The target is a non-heme iron oxygenase ferredoxin subunit from an Acidobacteriota bacterium, possibly a single domain of it.

Target sequence: MPFVPALPLSALPEGERVGIRLGGHEIVLFRVDGRIHAFEDRCPHLGARLSEVGHVRAGTVICVLHCAKFDLETGRVLAIPAEEDLVRFATRVVGGTIEVELGD

Starting antibody Fv, numbered sequentially along each chain: VH: EVQLVESGGGLVQPGGSLRLSCAASGFTSDIYFMHWVRQAPGKGLEWVASILLNEGIKSYADSVKGRFTISADTSKNTAYLQMNSLRAEDTAVYYCARLVLFELEDHVSPALAYWGQGTLVTVSS VL: DIQMTQSPSSLSASVGDRVTITCRASQSIYYFLAWYQQKPGSAPSLLIYSYSNLQSGVPSRFSGSRSGTDFTLTISSLQPEDFATYYCQQSPNPLRLTFGQGTKVEIK

The two are predicted to dock like this:
Amino acid sequence: MPFVPALPLSALPEGERVGIRLGGHEIVLFRVDGRIHAFEDRCPHLGARLSEVGHVRAGTVICVLHCAKFDLETGRVLAIPAEEDLVRFATRVVGGTIEVELGD
Amino acid sequence: EVQLVESGGGLVQPGGSLRLSCAASGFTSDIYFMHWVRQAPGKGLEWVASILLNEGIKSYADSVKGRFTISADTSKNTAYLQMNSLRAEDTAVYYCARLVLFELEDHVSPALAYWGQGTLVTVSS
Amino acid sequence: DIQMTQSPSSLSASVGDRVTITCRASQSIYYFLAWYQQKPGSAPSLLIYSYSNLQSGVPSRFSGSRSGTDFTLTISSLQPEDFATYYCQQSPNPLRLTFGQGTKVEIK
């Protein structure tokens, strides 16, 4: 599946997060150590938006309202109460633009 | 060292207002919950209000909703509790407290790890 | 809101006694329970988080356990400095907290 332009890299500072709509998906982007990580913009438990309450710590994403913990690289659930992995999207940066592979 | 210092307590008549402050220092976390917890004389602890500072998400106990407003100034590391329409049953020592998300190998657990010494609010005719 | 029913309201015990205090949650709170100690005239302090993990500096005579929605704080050998009121507190949602009503521990 082709990569879709999402956001200028300059619009997502290092250590920040942003929620976007792209190709019918709600997506959260995290910029961590120069890399872009993309997931579906929801915590599987109770539907919180990770763009609002997701924090990155030591290679993990924490939903602070439900104390849920996920692997930053894979989206795999690491802690209860969450029981489902995050939906992950591949990313790249081309010509100063963040691109996302939606994989429908 | 983490410290929390409350101020702004005092004597006020029913229907009056007070603004409490909680000055925080020594914090190094990017996740920053602040809570107000009160204790009426001779009674137990009652949670009053909370804020997730950078996101600005707030929550209130039903007993104070519509009368109290929690807020923060992150540039000053200070949280506030604006208390309006005060009632005699609001008489209490008011603590500010910081909730920490403790990271354990297989889960994350919140707890109120840091407490101020409290400020007394007395609502009396 | 989740209700925390704490018992007993008070107890008297001698130095060296084993003391247990219980809290029951009105619904599942998983592991999200903390215990606090409050000495007269002082702010509360955290004893235990995640129902069984001791906060730094807390003596090993304190322990916590869980069976379903029932949580227990145990002091294995009561010391004079353990005279205090103890509170449990739930926090699956860290923006909405509920405390138990407290247990006053008096030394005989």
């Amino acid at each position: 599946m082709p990569f879709v332009p999402a956001l200028p890299l300059s619009a997502l500072p290092e250590g920040e997060r942003v929620g976007i709509r792209l190709g019918g998906h709600e997506i959260v982007l995290f910029r961590v150590d120069g890399r872009i990580h993309a997931f579906e913009d929801r915590c599987p438990h109770l539907g919180a938006r990770l763009s609002e309450v997701g924090h990155v710590r030591a290679g993990t994403v924490i939903c602070v309202l439900h104390c849920a913990k996920f692997d930053l690289e894979t989206g795999r659930v690491l802690a209860i109460p969450a029981e489902e992995d995050l939906v992950r999207f591949a990313t790249r940066v081309v010509g100063g633009t963040i691109e996302v592979e939606l994989g429908d | 060292e983490v410290q929390l210092v409350e101020s702004g307590g005092g004597l006020v008549q029913p229907g009056g207002s007070l603004r409490l402050s909680c000055a925080a220092s020594g914090f190094t976390s990017d996740i920053y919950f602040m809570h107000w917890v009160r204790q009426a004389p001779g009674k137990g602890l009652e949670w009053v209000a909370s804020i997730l500072l950078n996101e600005g998400i707030k929550s209130y106990a039903d007993s104070v909703k519509g009368r109290f407003t929690i807020s923060a100034d992150t540039s000053k590391n200070t949280a506030y509790l604006q208390m309006n329409s005060l009632r005699a049953e609001d008489t209490a020592v008011y603590y500010c407290a910081r909730l920490v998300l403790f990271e354990l190998e297989d889960h994350v657990s919140p707890a109120l790890a840091y407490w101020g010494q409290g400020t007394l609010v007395t609502v009396s005719s | 809101d989740i209700q925390m029913t704490q018992s007993p309201s008070s107890l008297s015990a001698s130095v060296g006694d084993r003391v247990t205090i219980t809290c029951r949650a009105s619904q599942s709170i998983y592991y999200f329970l903390a215990w606090y100690q409050q000495k007269p005239g002082s702010a509360p302090s955290l004893l235990i988080y995640s129902y069984s993990n001791l906060q730094s500096g807390v003596p090993s005579r304190f322990s916590g356990s869980r069976s379903g929605t029932d949580f227990t704080l145990t002091i294995s050998s009561l010391q004079p400095e353990d005279f205090a009121t103890y509170y449990c507190q739930q926090s699956p949602n860290p923006l909405r907290l509920t405390f138990g009503q407290g247990t006053k521990v008096e030394i005989k």

All structures and effects described here are computed rather than measured, and real binding may differ.

The first candidate has leucine in place of light Tyr30, which packs against target Pro81. The edit is predicted to be neutral, and the starting design remains the template. Leucine only grazes Pro81, so the fuller contact made by the aromatic ring seems to add little.

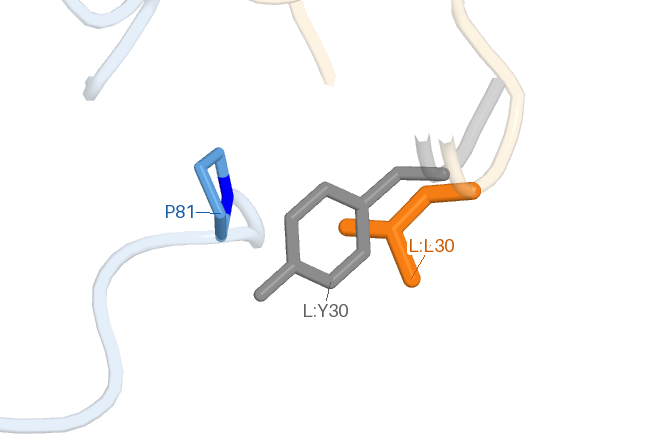
Leucine (orange) in place of light Tyr30 (gray), beside target Pro81 (blue). Dashes in these pictures mark polar contacts in a single prediction; some don't hold up in repeat predictions, and the text doesn't count them.

Next comes arginine in place of heavy Glu55, which forms a salt bridge with target Arg17 and a hydrogen bond with target His55. This is predicted to impair binding severely, and the edit is dropped. The antibody can no longer be placed on the target with confidence. A likely cause is the charge reversal, which would turn attraction to Arg17 into repulsion.

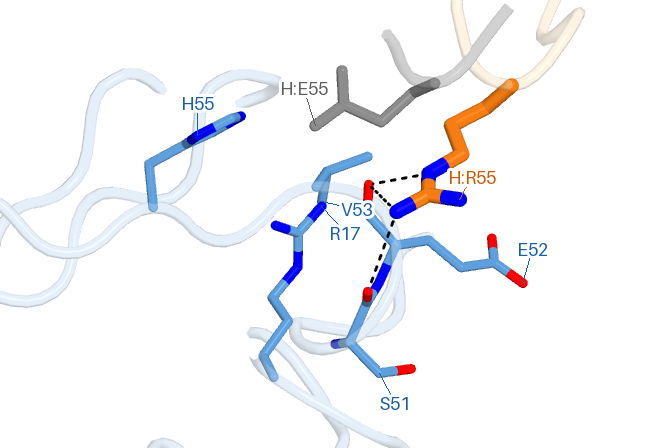
Arginine in place of heavy Glu55, with target Arg17, Glu52 and His55 among the residues shown.

Histidine goes in place of light Tyr31, a CDR-L1 residue resting on target Ile80. The candidate is predicted to bind more tightly and becomes the template. Histidine still packs on Ile80. Elsewhere, heavy Asp106 gains a backbone-to-backbone hydrogen bond with Ile80, while heavy Ile31 loses its packing on target Arg57. The smaller ring may let CDR-H3 settle closer to this target loop.

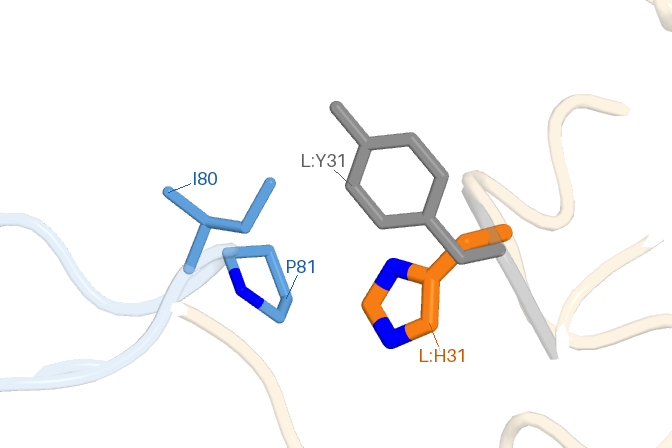
Histidine in place of light Tyr31, with target Ile80 and Pro81.

In CDR-L3, the next edit puts serine in place of light Pro94, which packs against target Leu65. The edit is expected to help and is carried forward alongside light His31. Serine keeps that packing, hydrogen-bonds to the backbone of target Val64 and Leu65, and pairs its own backbone with that of Leu65. Proline has neither a hydroxyl nor a backbone NH, so serine probably satisfies polar groups that proline could only cover.

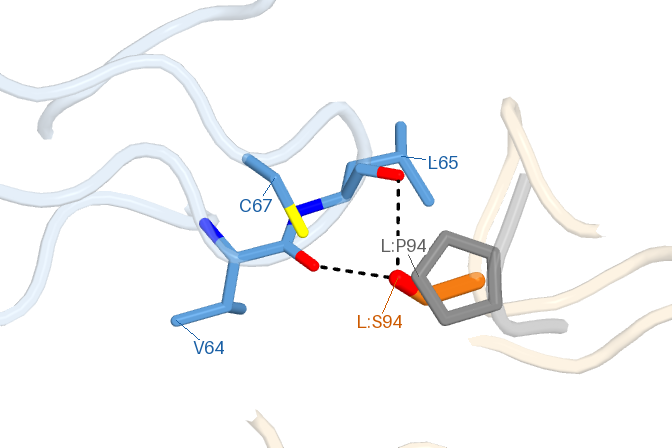
Serine in place of light Pro94, with target Val64, Leu65 and Cys67.

Aspartate is tried in place of heavy Ile57, which lies in CDR-H2 and just brushes target Glu52 and Val53. The change is predicted to be deleterious, so isoleucine stays. The new carboxylate sits close to that of Glu52, and repulsion between them is the likely cost. Even a marginal position can matter once it carries a charge.

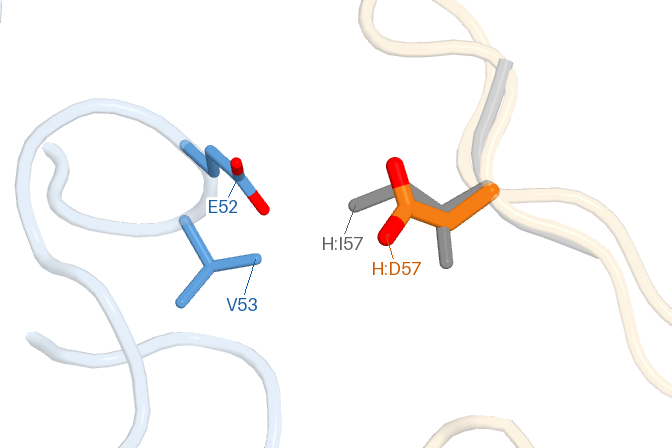
Aspartate in place of heavy Ile57, with target Glu52 and Val53.

The following candidate carries asparagine in place of heavy Leu101, a CDR-H3 residue packed against target Val64. It is predicted to destabilize the complex greatly and is set aside. No reliable binding pose emerges. Asparagine is close to leucine in size but polar, and its amide would presumably give up water without finding a hydrogen-bond partner on the valine side chain.

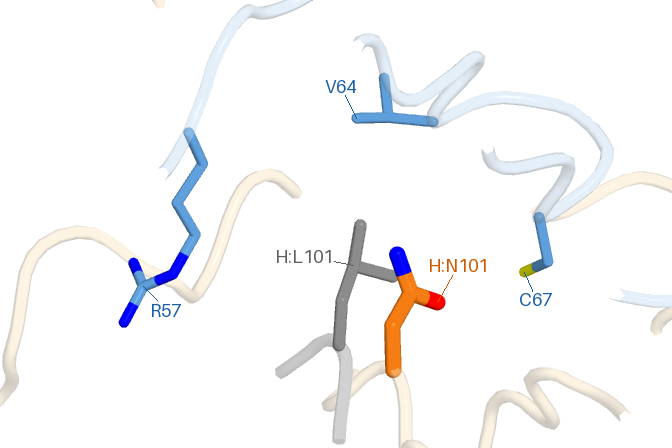
Asparagine in place of heavy Leu101, with target Arg57, Val64 and Cys67.

Tyrosine returns in place of light His31, which packs on target Ile80, this time with light Ser94 present. The reversal is expected to hurt, and the template keeps histidine. Yet tyrosine packs on both Ile80 and Pro81 and hydrogen-bonds to the Ile80 backbone. These richer contacts do not explain the result, although it agrees with the earlier comparison of the two residues.

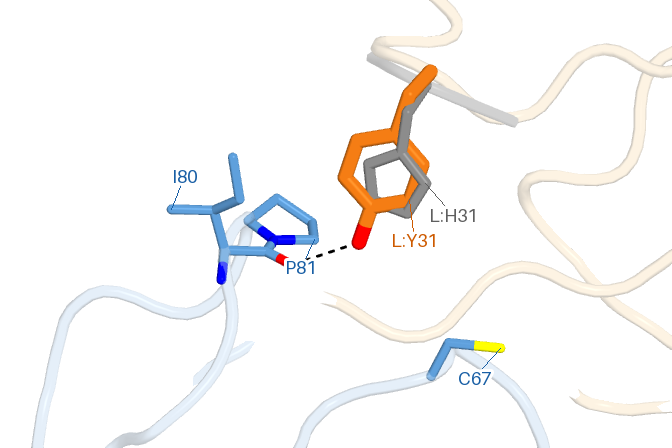
Tyrosine in place of light His31, with target Cys67, Ile80 and Pro81.

Another candidate has arginine in place of light Ser94, which packs on target Leu65 and hydrogen-bonds to the backbone of Val64 and Leu65. It is predicted to bind far more weakly, and serine is retained. Arginine keeps the hydrogen bonds to Leu65, but loses the one to Val64 and packs on target His66 and Cys67 instead of Leu65. Backbone pairing alone is evidently not enough, and the site probably suits a small polar side chain better than a long charged one.

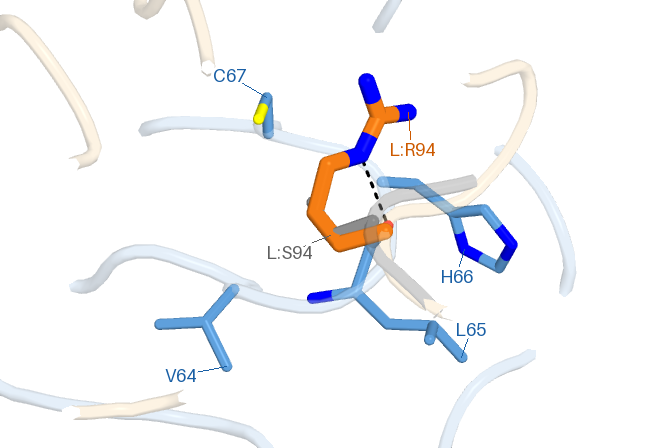
Arginine in place of light Ser94, with target Val64, Leu65, His66 and Cys67.

Asparagine is then put in place of light His31, the residue lying against target Ile80. This edit is predicted to impair binding and is not kept. Asparagine also packs on Ile80, but the backbone hydrogen bond between heavy Asp106 and Ile80 disappears, which may account for the loss. With both a larger and a smaller residue faring worse, histidine may offer the best fit in size and shape.

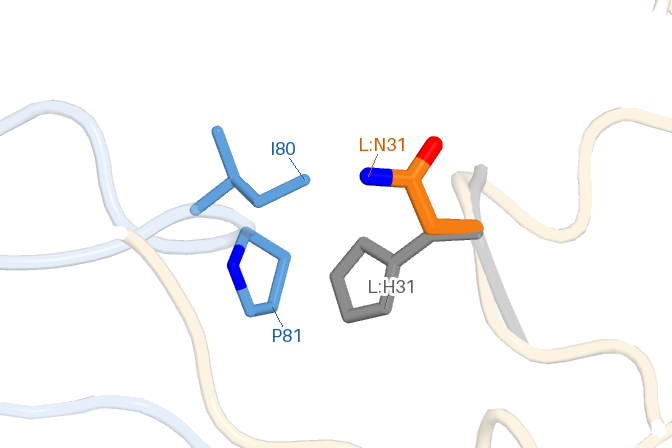
Asparagine in place of light His31, with target Ile80 and Pro81.

In CDR-H3, tryptophan goes in place of heavy Asp106, whose backbone hydrogen-bonds to that of target Ile80. The predicted effect is neutral, leaving the template as it is. Tryptophan makes the same bond and adds no steady contact. Because the interaction runs through the main chain, it is plausible that such different side chains serve equally well.

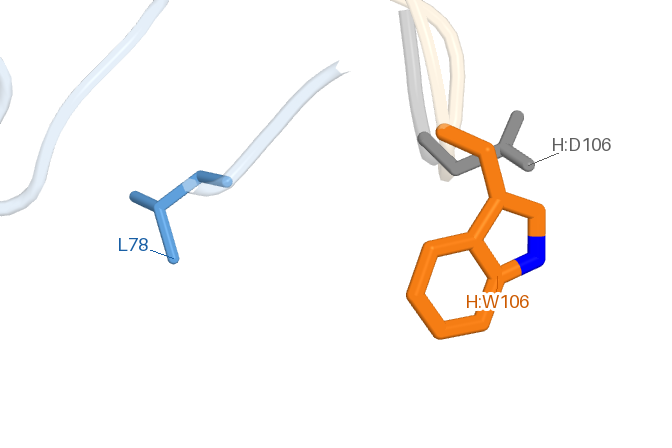
Tryptophan in place of heavy Asp106, with target Leu78.

The next edit is lysine in place of heavy Leu52, which packs against target Val64 from CDR-H2. It is expected to hurt badly and is discarded. The prediction fails to settle on a trustworthy pose. Burying a charge against valine is probably costly, and together with the result at heavy Leu101 this suggests that Val64 needs nonpolar neighbors.

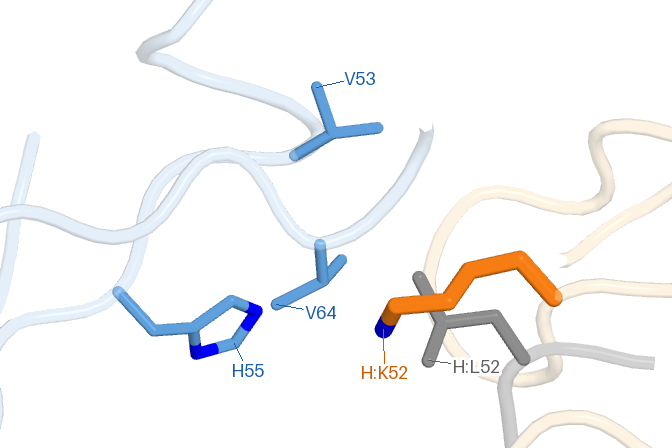
Lysine in place of heavy Leu52, with target Val53, His55 and Val64.

Leucine in place of light Tyr30, which still packs on target Pro81, is now tested on the template carrying light His31 and Ser94. Again it is expected neither to help nor to hurt, and tyrosine stays. This time leucine does pack on Pro81. Since the outcome is the same whether it packs or merely grazes, the closeness of this contact seems unimportant.

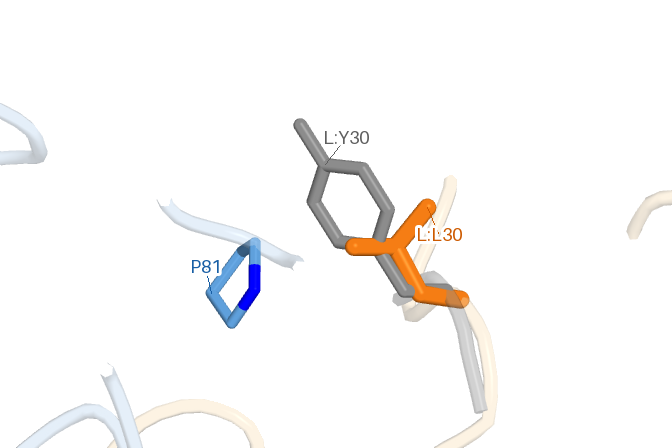
Leucine in place of light Tyr30 on the updated template, with target Pro81.

Valine is tried in place of heavy Ile31, which packed on target His55, Arg57 and Val64 in the starting design but has no consistent contact in the template. No real change in binding is predicted, and the edit is not adopted. Valine likewise makes no lasting contact, so removing a carbon here probably takes nothing from the interface.

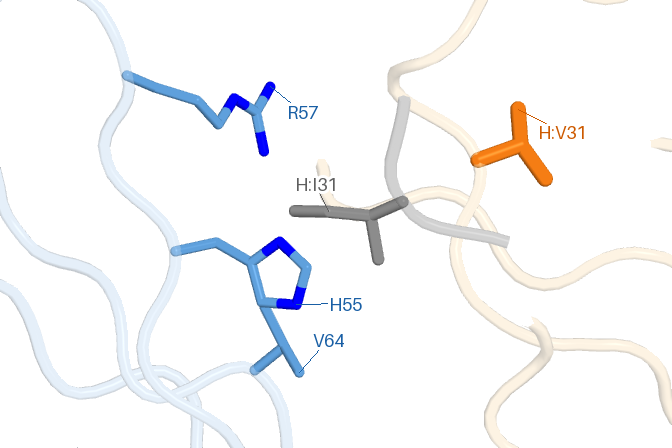
Valine in place of heavy Ile31, with target His55, Arg57 and Val64.

Arginine goes in place of heavy His107, a CDR-H3 residue that only skims target Ala79 and Ile80. The edit is predicted to stabilize the complex and joins the template. Arginine packs on Ile80, and elsewhere heavy Glu55 adds packing against target Arg17. The new side chain forms no salt bridge, so the benefit more likely comes from its reach and its ability to lie along a nonpolar surface than from its charge.

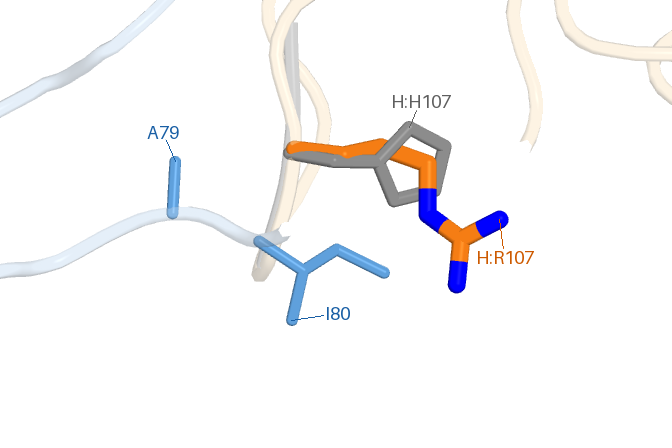
Arginine in place of heavy His107, with target Ala79 and Ile80.

The next candidate has asparagine in place of heavy Asp30, which began in a salt bridge with target Arg57 but now makes only glancing contact with it. The edit is predicted to be neutral and is left out. Asparagine is just as loosely engaged, while the backbone of heavy Ser29 gains a hydrogen bond to Arg57. The charge may be dispensable because the original salt bridge has already lapsed.

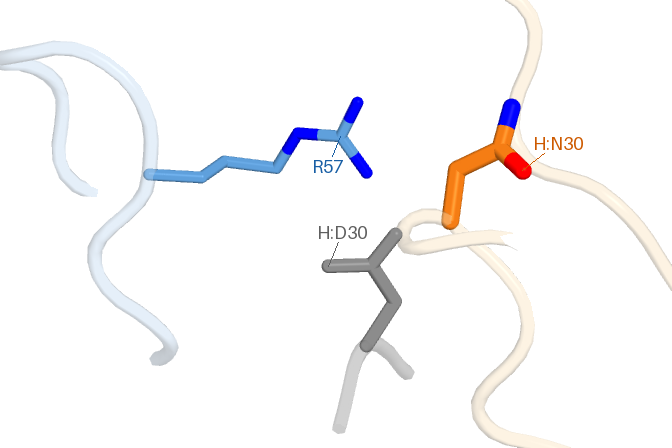
Asparagine in place of heavy Asp30, with target Arg57 and the old binder laid onto the new pose.

Methionine is put in place of heavy Ile31, which still has no stable hold on the target. This candidate is predicted to bind about as tightly as the template, which stays unchanged. The longer side chain finds no steady partner either, and a new hydrogen bond from the backbone of heavy Leu101 to target Arg57 brings no evident gain. Position 31 of the heavy chain appears indifferent among the nonpolar residues tried.

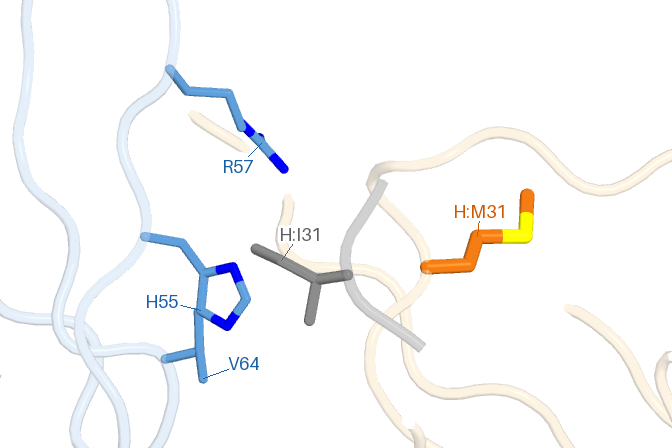
Methionine in place of heavy Ile31, with target His55, Arg57 and Val64.

Phenylalanine goes in place of light Tyr30, whose ring sits against target Pro81. Binding is expected to stay much the same, so tyrosine is retained. Phenylalanine packs on Pro81 too, suggesting that the hydroxyl is unnecessary. Heavy Glu55 loses its packing on target Arg17 at no apparent cost, which hints that this contact was not the main benefit of heavy Arg107.

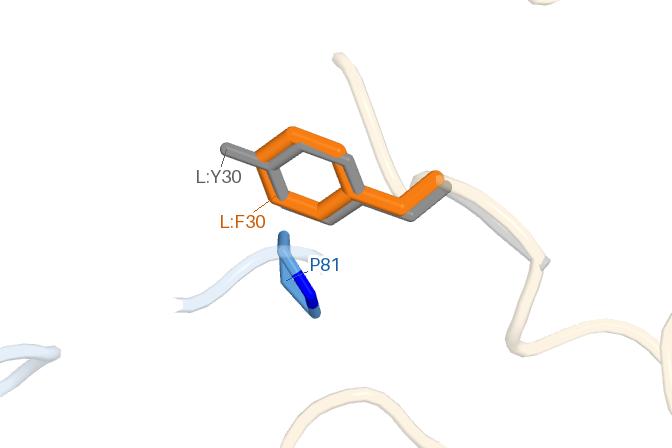
Phenylalanine in place of light Tyr30, with target Pro81.

The best design overall carries histidine in place of light Tyr31, serine in place of light Pro94 and arginine in place of heavy His107. It is predicted to bind far more tightly than the starting design, with a confidently modelled interface.

Final sequence: VH: EVQLVESGGGLVQPGGSLRLSCAASGFTSDIYFMHWVRQAPGKGLEWVASILLNEGIKSYADSVKGRFTISADTSKNTAYLQMNSLRAEDTAVYYCARLVLFELEDRVSPALAYWGQGTLVTVSS VL: DIQMTQSPSSLSASVGDRVTITCRASQSIYHFLAWYQQKPGSAPSLLIYSYSNLQSGVPSRFSGSRSGTDFTLTISSLQPEDFATYYCQQSPNSLRLTFGQGTKVEIK

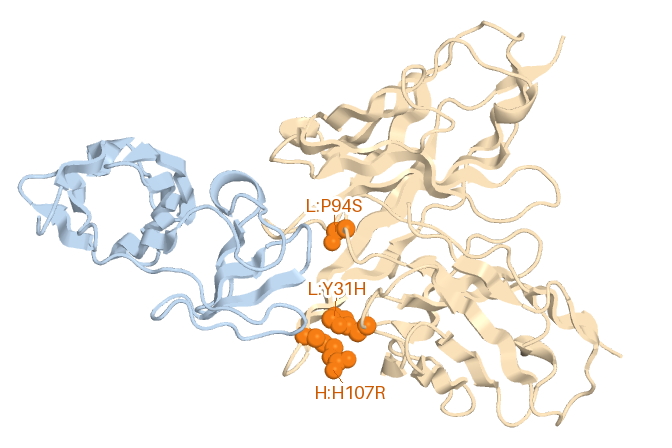
The final complex, with the target in pale blue, the binder in pale orange and the side chains that differ from the start as orange spheres.

For this target, the predictions favor nonpolar cover for Val64, supplied by heavy Phe33, Leu52 and Leu101, and an acidic residue at heavy 55 facing target Arg17 and His55. They favor a small hydrogen-bonding residue at light 94, where serine engages the target backbone at Val64 and Leu65. Around target Ile80, they prefer histidine to tyrosine or asparagine at light 31, and the longer arginine to histidine at heavy 107. The modelled interface also includes heavy Glu103, in salt bridges with target Arg57 and Lys69, and heavy Val108, heavy Pro110 and light Phe32 against target Cys67, though no edit tests these. Light 30 and heavy 30, 31 and 106 tolerate the substitutions tried.

The predictions weigh against polar or charged side chains at heavy 52 and 101 beside Val64, a positive charge at heavy 55 near Arg17, a negative charge at heavy 57 near Glu52, and a long charged residue at light 94.